# Substitutions in a minibinder against HicA

The target was the bacterial protein HicA.

Target sequence: MPTTLHKLNSKQNKTLEAIFKNPVSASIVWTEVERLLQALGGQIQLGGGSRVSVLLNNTVATFHKPHPRKETDKGAVVAVRKFLKNAGIQP

Starting binder sequence: SRLEELIREIKSMMRTVRRLVREAMSPDEAENPPLRLMFLKINLRKVERGAGEGEEEEEEEEHMTLEEMERKAAMLASNAATLLREVRAAIAAQ

Folding the sequences together gives this model.
């Protein structure tokens, strides 16, 4: 049952919608992505430097959080979208 | 105990996965299993802490019952077995 959808709050739903919106957004704040992943049942592990590894529904990926910016670059948004699809998550 | 058996099985499968990744997987396919092993290790530590191996630390860590620990360990053993099968299949497909 790791694919059971958790109830997301309004902000988290907006983040999920933004991740899947086309054209790809460059304004999504990375900390909101992390909160969304956690709310979906994901486990997040900080690595050295900017590395962030995530496990969700037996799917894993590594991301690099932006620095010093807060916004997630478009390539990272695409990677997050692919990760969520692979983990069985749709908006 | 059942919990101890599960922990030993998980550790044994994780050792096998590490060896196979190091010795036999192509670099192109070798990135995912170390991440899965990392999360298995993290979660196994949580089960081991609930089994009385070190206790407590500060707090937000709640205590798990033996039943909860066994359920988590069984899930981890299933995940480790799946990872081992996937690694073997990837090696066989090379």
């Amino acid at each position: 049952m790791p694919t059971t959808l958790h109830k997301l709050n309004s902000k988290q739903n907006k983040t999920l919608e933004a991740i899947f919106k086309n054209p790809v957004s460059a304004s999504i704040v990375w900390t909101e992505v992390e909160r969304l992943l956690q709310a979906l049942g994901g486990q997040i592990q900080l690595g050295g430097g900017s590395r962030v590894s995530v496990l969700l529904n037996n799917t894993v990926a590594t991301f690099h959080k932006p620095h010093p910016r807060k916004e997630t670059d478009k390539g990272a948004v695409v990677a997050v979208r692919k990760f969520l699809k692979n983990a069985g998550i749709q908006p | 105990s059942r919990l101890e058996e599960l922990i030993r099985e998980i550790k044994s499968m994780m050792r096998t996965v590490r060896r196979l990744v190091r010795e036999a997987m192509s670099p192109d396919e070798a990135e995912n299993p170390p991440l899965r092993l990392m999360f298995l290790k993290i979660n196994l530590r949580k089960v081991e802490r609930g089994a009385g191996e070190g206790e407590e630390e500060e707090e937000e860590e709640e205590h798990m019952t033996l039943e909860e620990m066994e359920r988590k360990a069984a899930m981890l053993a299933s995940n480790a077995a799946t990872l081992l099968r996937e690694v073997r299949a990837a090696i066989a497909a090379q």

All structures and outcomes described here were computed, and none was measured.

## R36T/M38S

The starting design served as the first template. In its second helix, R36 rested against target V60 and M38 against target Q45. With both replaced, computed binding went down sharply, and the variant could not be placed reliably on the target. The shorter side chains probably lost packing, although their separate effects were unknown.

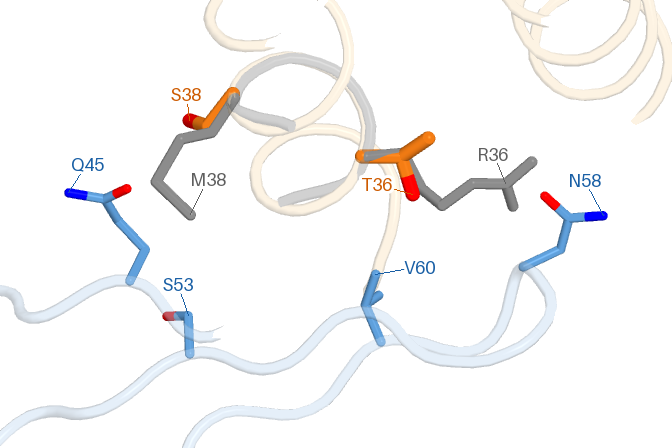
R36T/M38S overlaid on the template pose, with old side chains gray, new ones orange, and target Q45, S53, N58 and V60 blue. Here and below, any dashes link polar atoms that lie close in one sampled model; the text counts only contacts that most of the models share.

## N32Y/I42T

In the same helix, binder N32 only grazed target V60, while binder I42 lay against target Q45. The variant was predicted to bind much worse, and no dependable complex emerged. Tyrosine may have been too bulky, or threonine may have offered too little nonpolar surface.

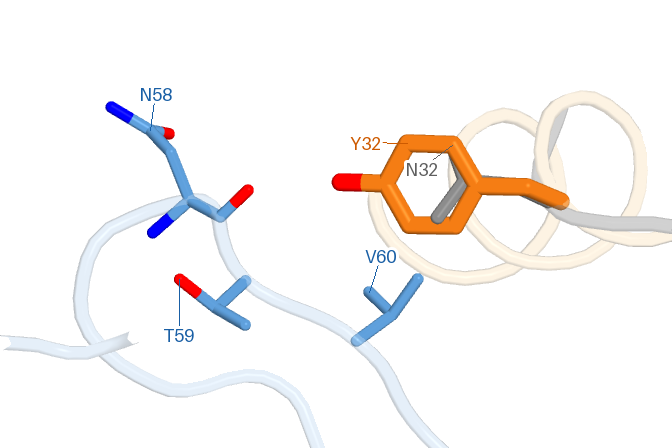
N32Y overlaid on the template pose, near target N58, T59 and V60.

## N43Q

Binder N43, in helix 2, formed a hydrogen bond to target Q43. Computed binding went down with glutamine in its place, and the pose became uncertain. The amide remained, but the extra methylene probably moved it out of good hydrogen-bonding position.

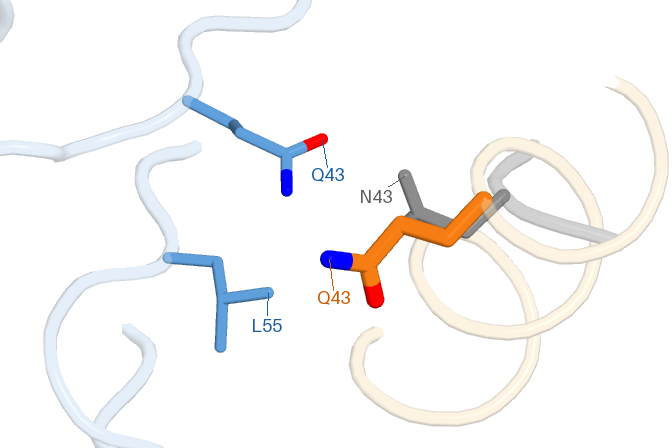
Binder N43Q beside target Q43 and L55.

## R36V

This substitution changed only binder R36, which leaned on target V60. The variant was predicted to bind far worse and had no reliable pose. Valine is short, branched and nonpolar, so lost reach or lost polarity may have been responsible.

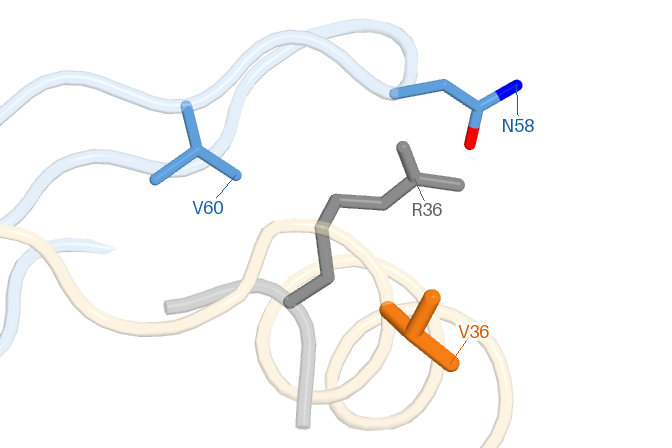
R36V beside target N58 and V60.

## L35N

Binder L35, in helix 2, covered V60 and A61 on a target strand. Asparagine sent computed binding steeply down, leaving the new contacts unresolved. A polar amide was probably a poor match for these two nonpolar side chains.

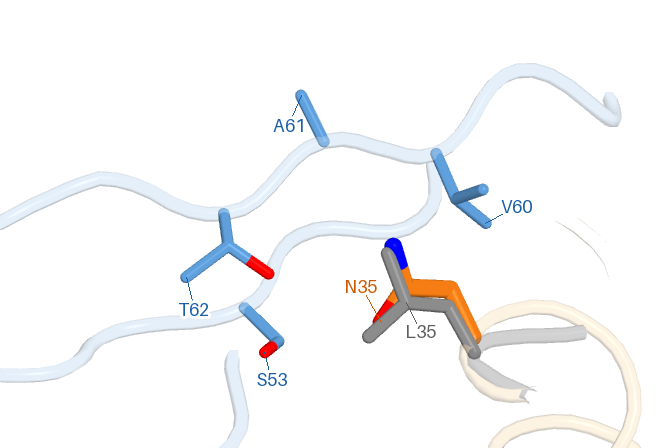
L35N superimposed on the template pose, with target S53, V60, A61 and T62.

## K41G/T82I

Neither binder K41 in helix 2 nor T82 in helix 3 touched the target consistently. The variant was predicted to bind much worse, and its placement was uncertain. Direct contacts did not explain this, but glycine may have destabilized the helix that faced the target.

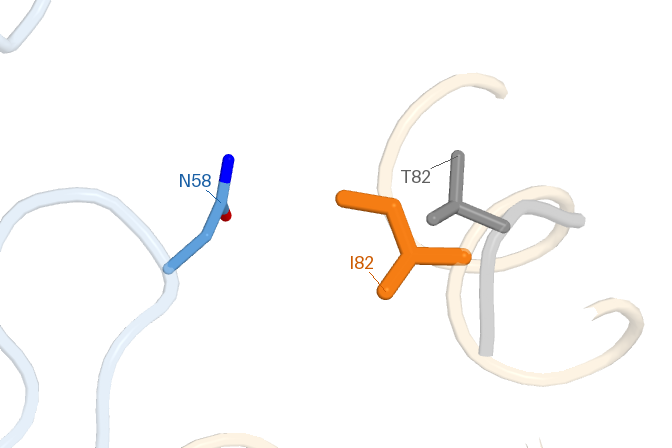
T82I overlaid on the template pose, near target N58.

## R36S/N43Y

Binder R36 supplied packing against target V60, and binder N43 the hydrogen bond to target Q43. Computed binding went far down when both were changed, with no trustworthy pose. Serine may have been too short for the first contact, or tyrosine too large for the second.

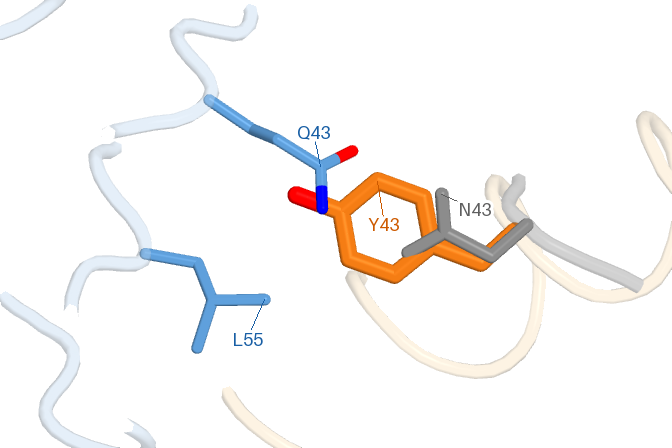
N43Y superimposed on the template pose, beside target Q43 and L55.

## R36F

Here an aromatic ring replaced binder R36, next to target V60. The variant was predicted to bind much worse, and its contacts could not be established. Bulk alone was apparently insufficient, which suggested that polarity also mattered at this position.

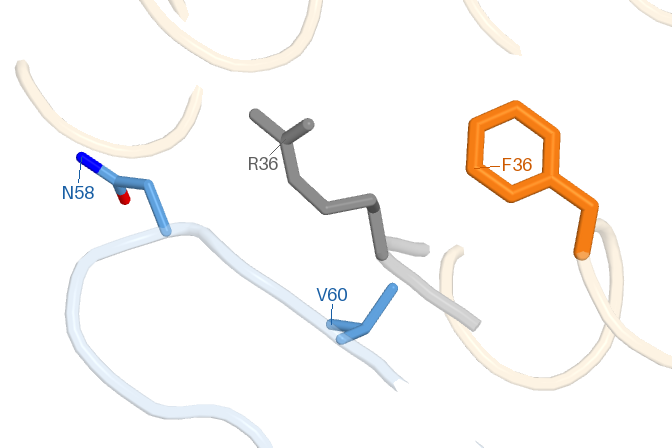
R36F overlaid on the template pose, with target N58 and V60.

## M69Q/A77K

Binder M69 and A77 lay in helix 3, without lasting target contacts. Computed binding was essentially unchanged, and the template was retained. Neither new residue engaged the target, which probably explained the tolerance. Binder N32 settled against target V60, with no net benefit.

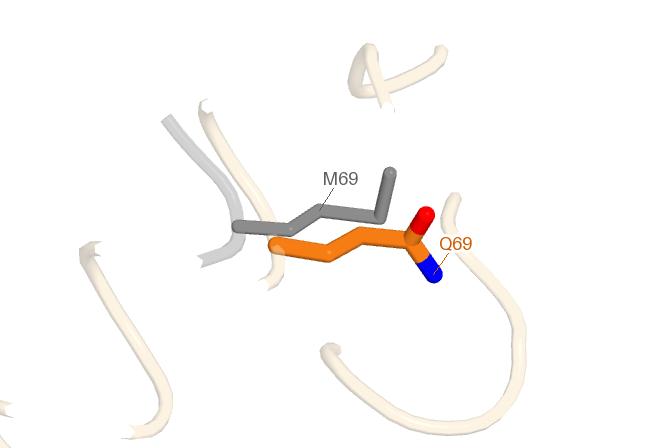
M69Q, with no target residue near enough to draw.

## E58G

Binder E58 sat in a glutamate-rich loop and made no regular contact with the target. With glycine there, computed binding went up, and this variant became the template. Binder G58 also stayed clear of the interface, so contacts offered no explanation. Greater loop flexibility or less crowding of negative charge may have helped.

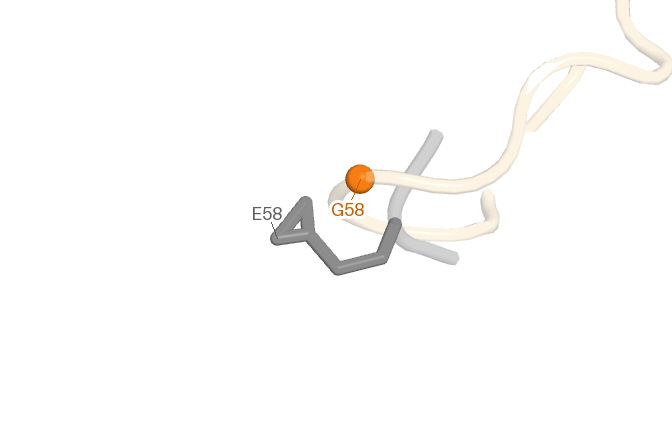
Binder E58G, with no target residue within drawing range.

## E31D/R36F

In helix 2, binder E31 had no consistent target partner, whereas R36 met target V60. The variant was predicted to bind far worse than the new template and lacked a dependable pose. R36F had been damaging alone and could have accounted for the loss, leaving the effect of E31D unknown.

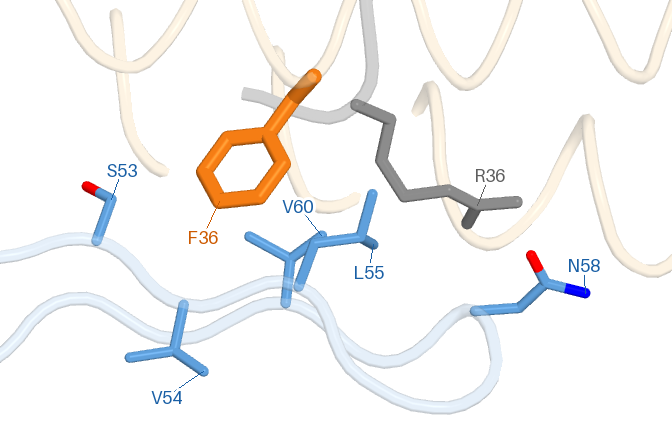
R36F with target S53, V54, L55, N58 and V60.

## P33Y/N43D

Binder P33, early in helix 2, made no persistent target contact, while N43 was hydrogen-bonded to target Q43. Computed binding went down. Binder Y33 found no steady partner and D43 only brushed target Q43, although binder N32 closed onto target V60. The lost hydrogen bond was a likely cause, since a charged aspartate cannot act as a donor as asparagine can, but P33Y may have contributed.

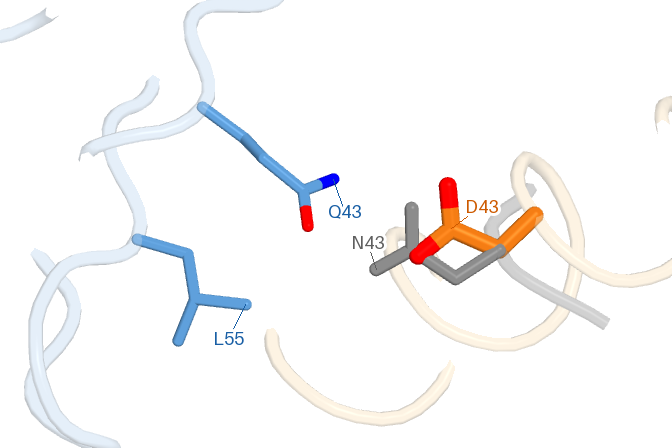
N43D beside target Q43 and L55.

## E31D/M38V

This variant shortened binder E31, which lay outside the interface, and replaced M38, which rested on target Q45. It was predicted to bind much worse, with no convincing bound arrangement. Valine has less reach than methionine and suits helices less well, either of which may have mattered. E31D, untested alone, could not be excluded.

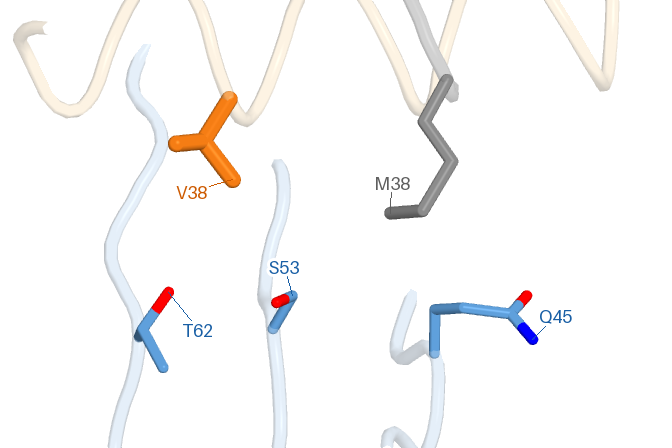
M38V overlaid on the template pose, near target Q45, S53 and T62.

## R36H/E53L

Binder R36 contacted target V60, while binder E53, at the far end of helix 2, had no stable target contact. Computed binding went up, and both substitutions joined E58G in the template.

Binder H36 lay against target N58 as well as V60, and binder N32 now packed against V60 too. Binder L53 remained out of contact. Histidine's compact, polar ring plausibly suited a site with both an amide and a nonpolar side chain, although the gain could not be assigned to either substitution alone.

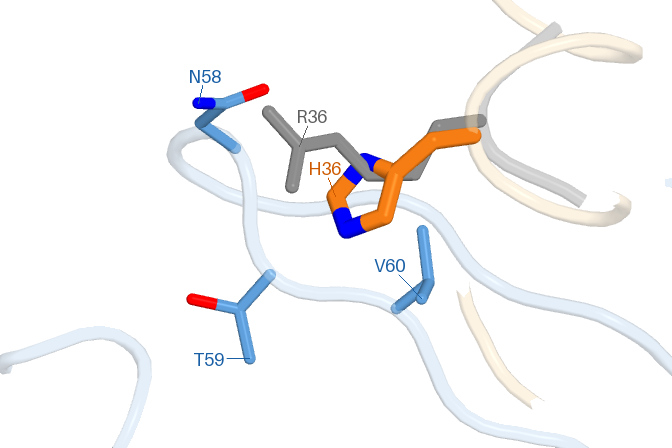
R36H beside target N58, T59 and V60.

## N79T

In the template, binder N79 reached from helix 3 to N58 in a target loop. The threonine variant was predicted to bind far worse and could not be positioned with confidence. Branching near the backbone may have spoiled the fit that the asparagine provided.

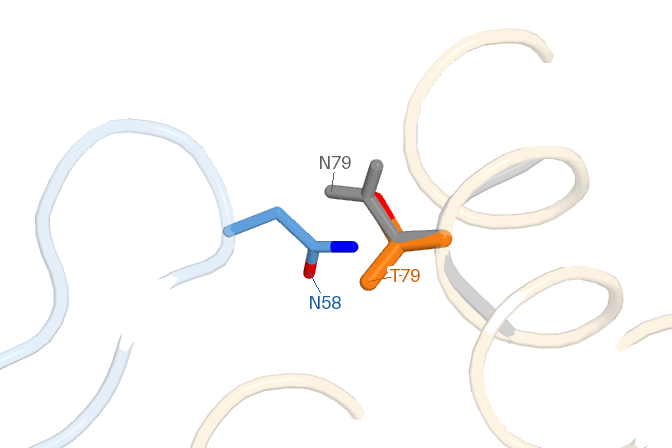
N79T superimposed on the template pose, beside target N58.

## N32S

Binder N32 sat against target V60 in this template. Serine brought computed binding down sharply, and the complex became uncertain. Because both residues are polar, the loss suggested that asparagine's length or its amide mattered.

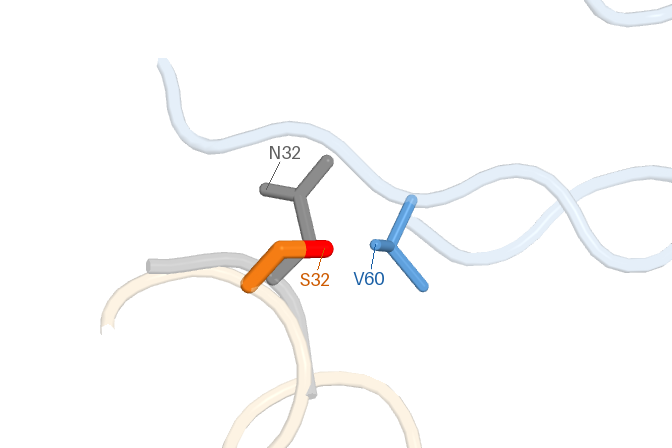
N32S overlaid on the template pose, next to target V60.

## L35V/M38H

Binder L35 touched target V60 and A61, and binder M38 touched target Q45. With both replaced, the variant was predicted to bind much worse, and no reliable contacts could be read. Valine may have fallen short despite being nonpolar, or histidine may have fitted less readily than flexible methionine.

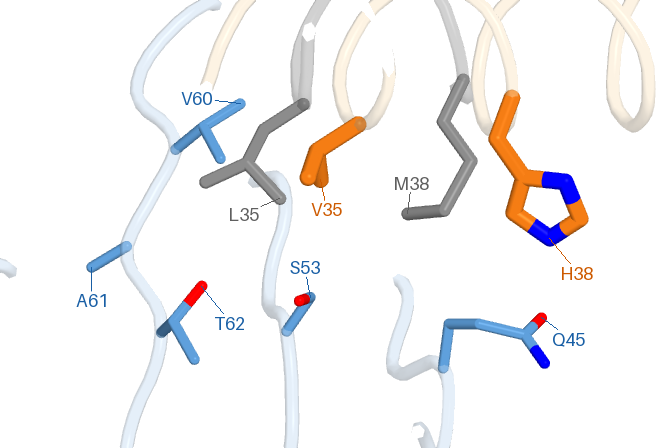
L35V/M38H with target Q45, S53, V60, A61 and T62.

## F39L/I42A

Binder F39, in helix 2, spread across the target strands at Q43, Q45, S53, V54, L55 and V60, while binder I42 adjoined target Q45. Computed binding went down steeply, and the pose was unresolved. Both substitutions removed nonpolar volume, probably leaving the center of the interface underfilled.

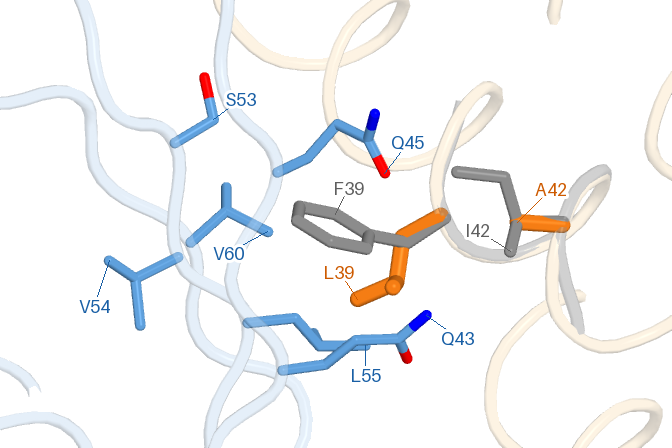
F39L/I42A overlaid on the template pose, with target Q43, Q45, S53, V54, L55 and V60.

## A24N/E61G

Binder A24 in helix 1 and E61 in the acidic loop had no sustained target contacts. The variant was predicted to bind better, and both substitutions were kept. Neither new residue engaged the target, so contacts did not explain the gain. E61G resembled E58G and may have acted similarly, but its effect was not separated from that of A24N.

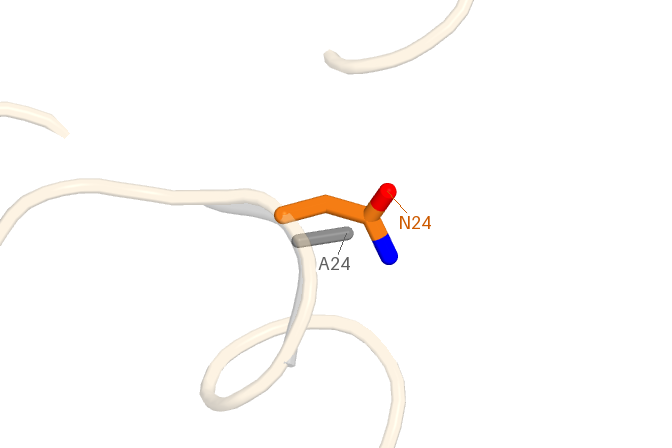
A24N, with no target residue close enough to show.

## The final design and what the predictions favored

The best design carried A24N/R36H/E53L/E58G/E61G. It was predicted to bind far better than the starting design, and its interface was modelled with confidence.

Final binder sequence: SRLEELIREIKSMMRTVRRLVRENMSPDEAENPPLHLMFLKINLRKVERGAGLGEEEGEEGEHMTLEEMERKAAMLASNAATLLREVRAAIAAQ

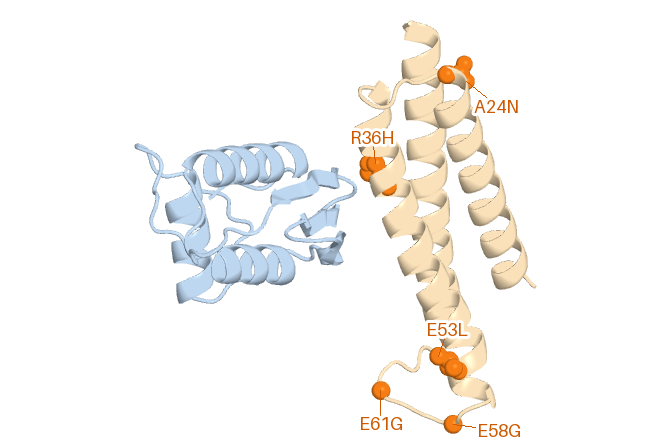
The final complex, with the target pale blue, the binder pale orange, and side chains that differ from the start as orange spheres.

The predictions favored a binder helix laid against the strands of HicA, with sizeable nonpolar side chains at its center. Aromatic F39 made the broadest contact, L35 covered target V60 and A61, and binder M38 and I42 met target Q45. Of these four binder residues, only L35 was changed alone, so the evidence for the others came from paired substitutions.

Around this center, the predictions favored polar side chains of particular shapes. Asparagine suited binder position 32 against target V60, position 43 for the hydrogen bond to target Q43, and position 79 against target N58. At binder position 36, histidine, introduced together with E53L, spanned target N58 and V60.

The changes to avoid, by these predictions, were shrinking the central side chains, making position 35 polar, placing valine or phenylalanine at 36, and replacing the interface asparagines, even with similar residues. Glycine accompanied higher computed binding when it replaced glutamate in the binder's acidic loop, but a large drop when it entered helix 2 in K41G/T82I.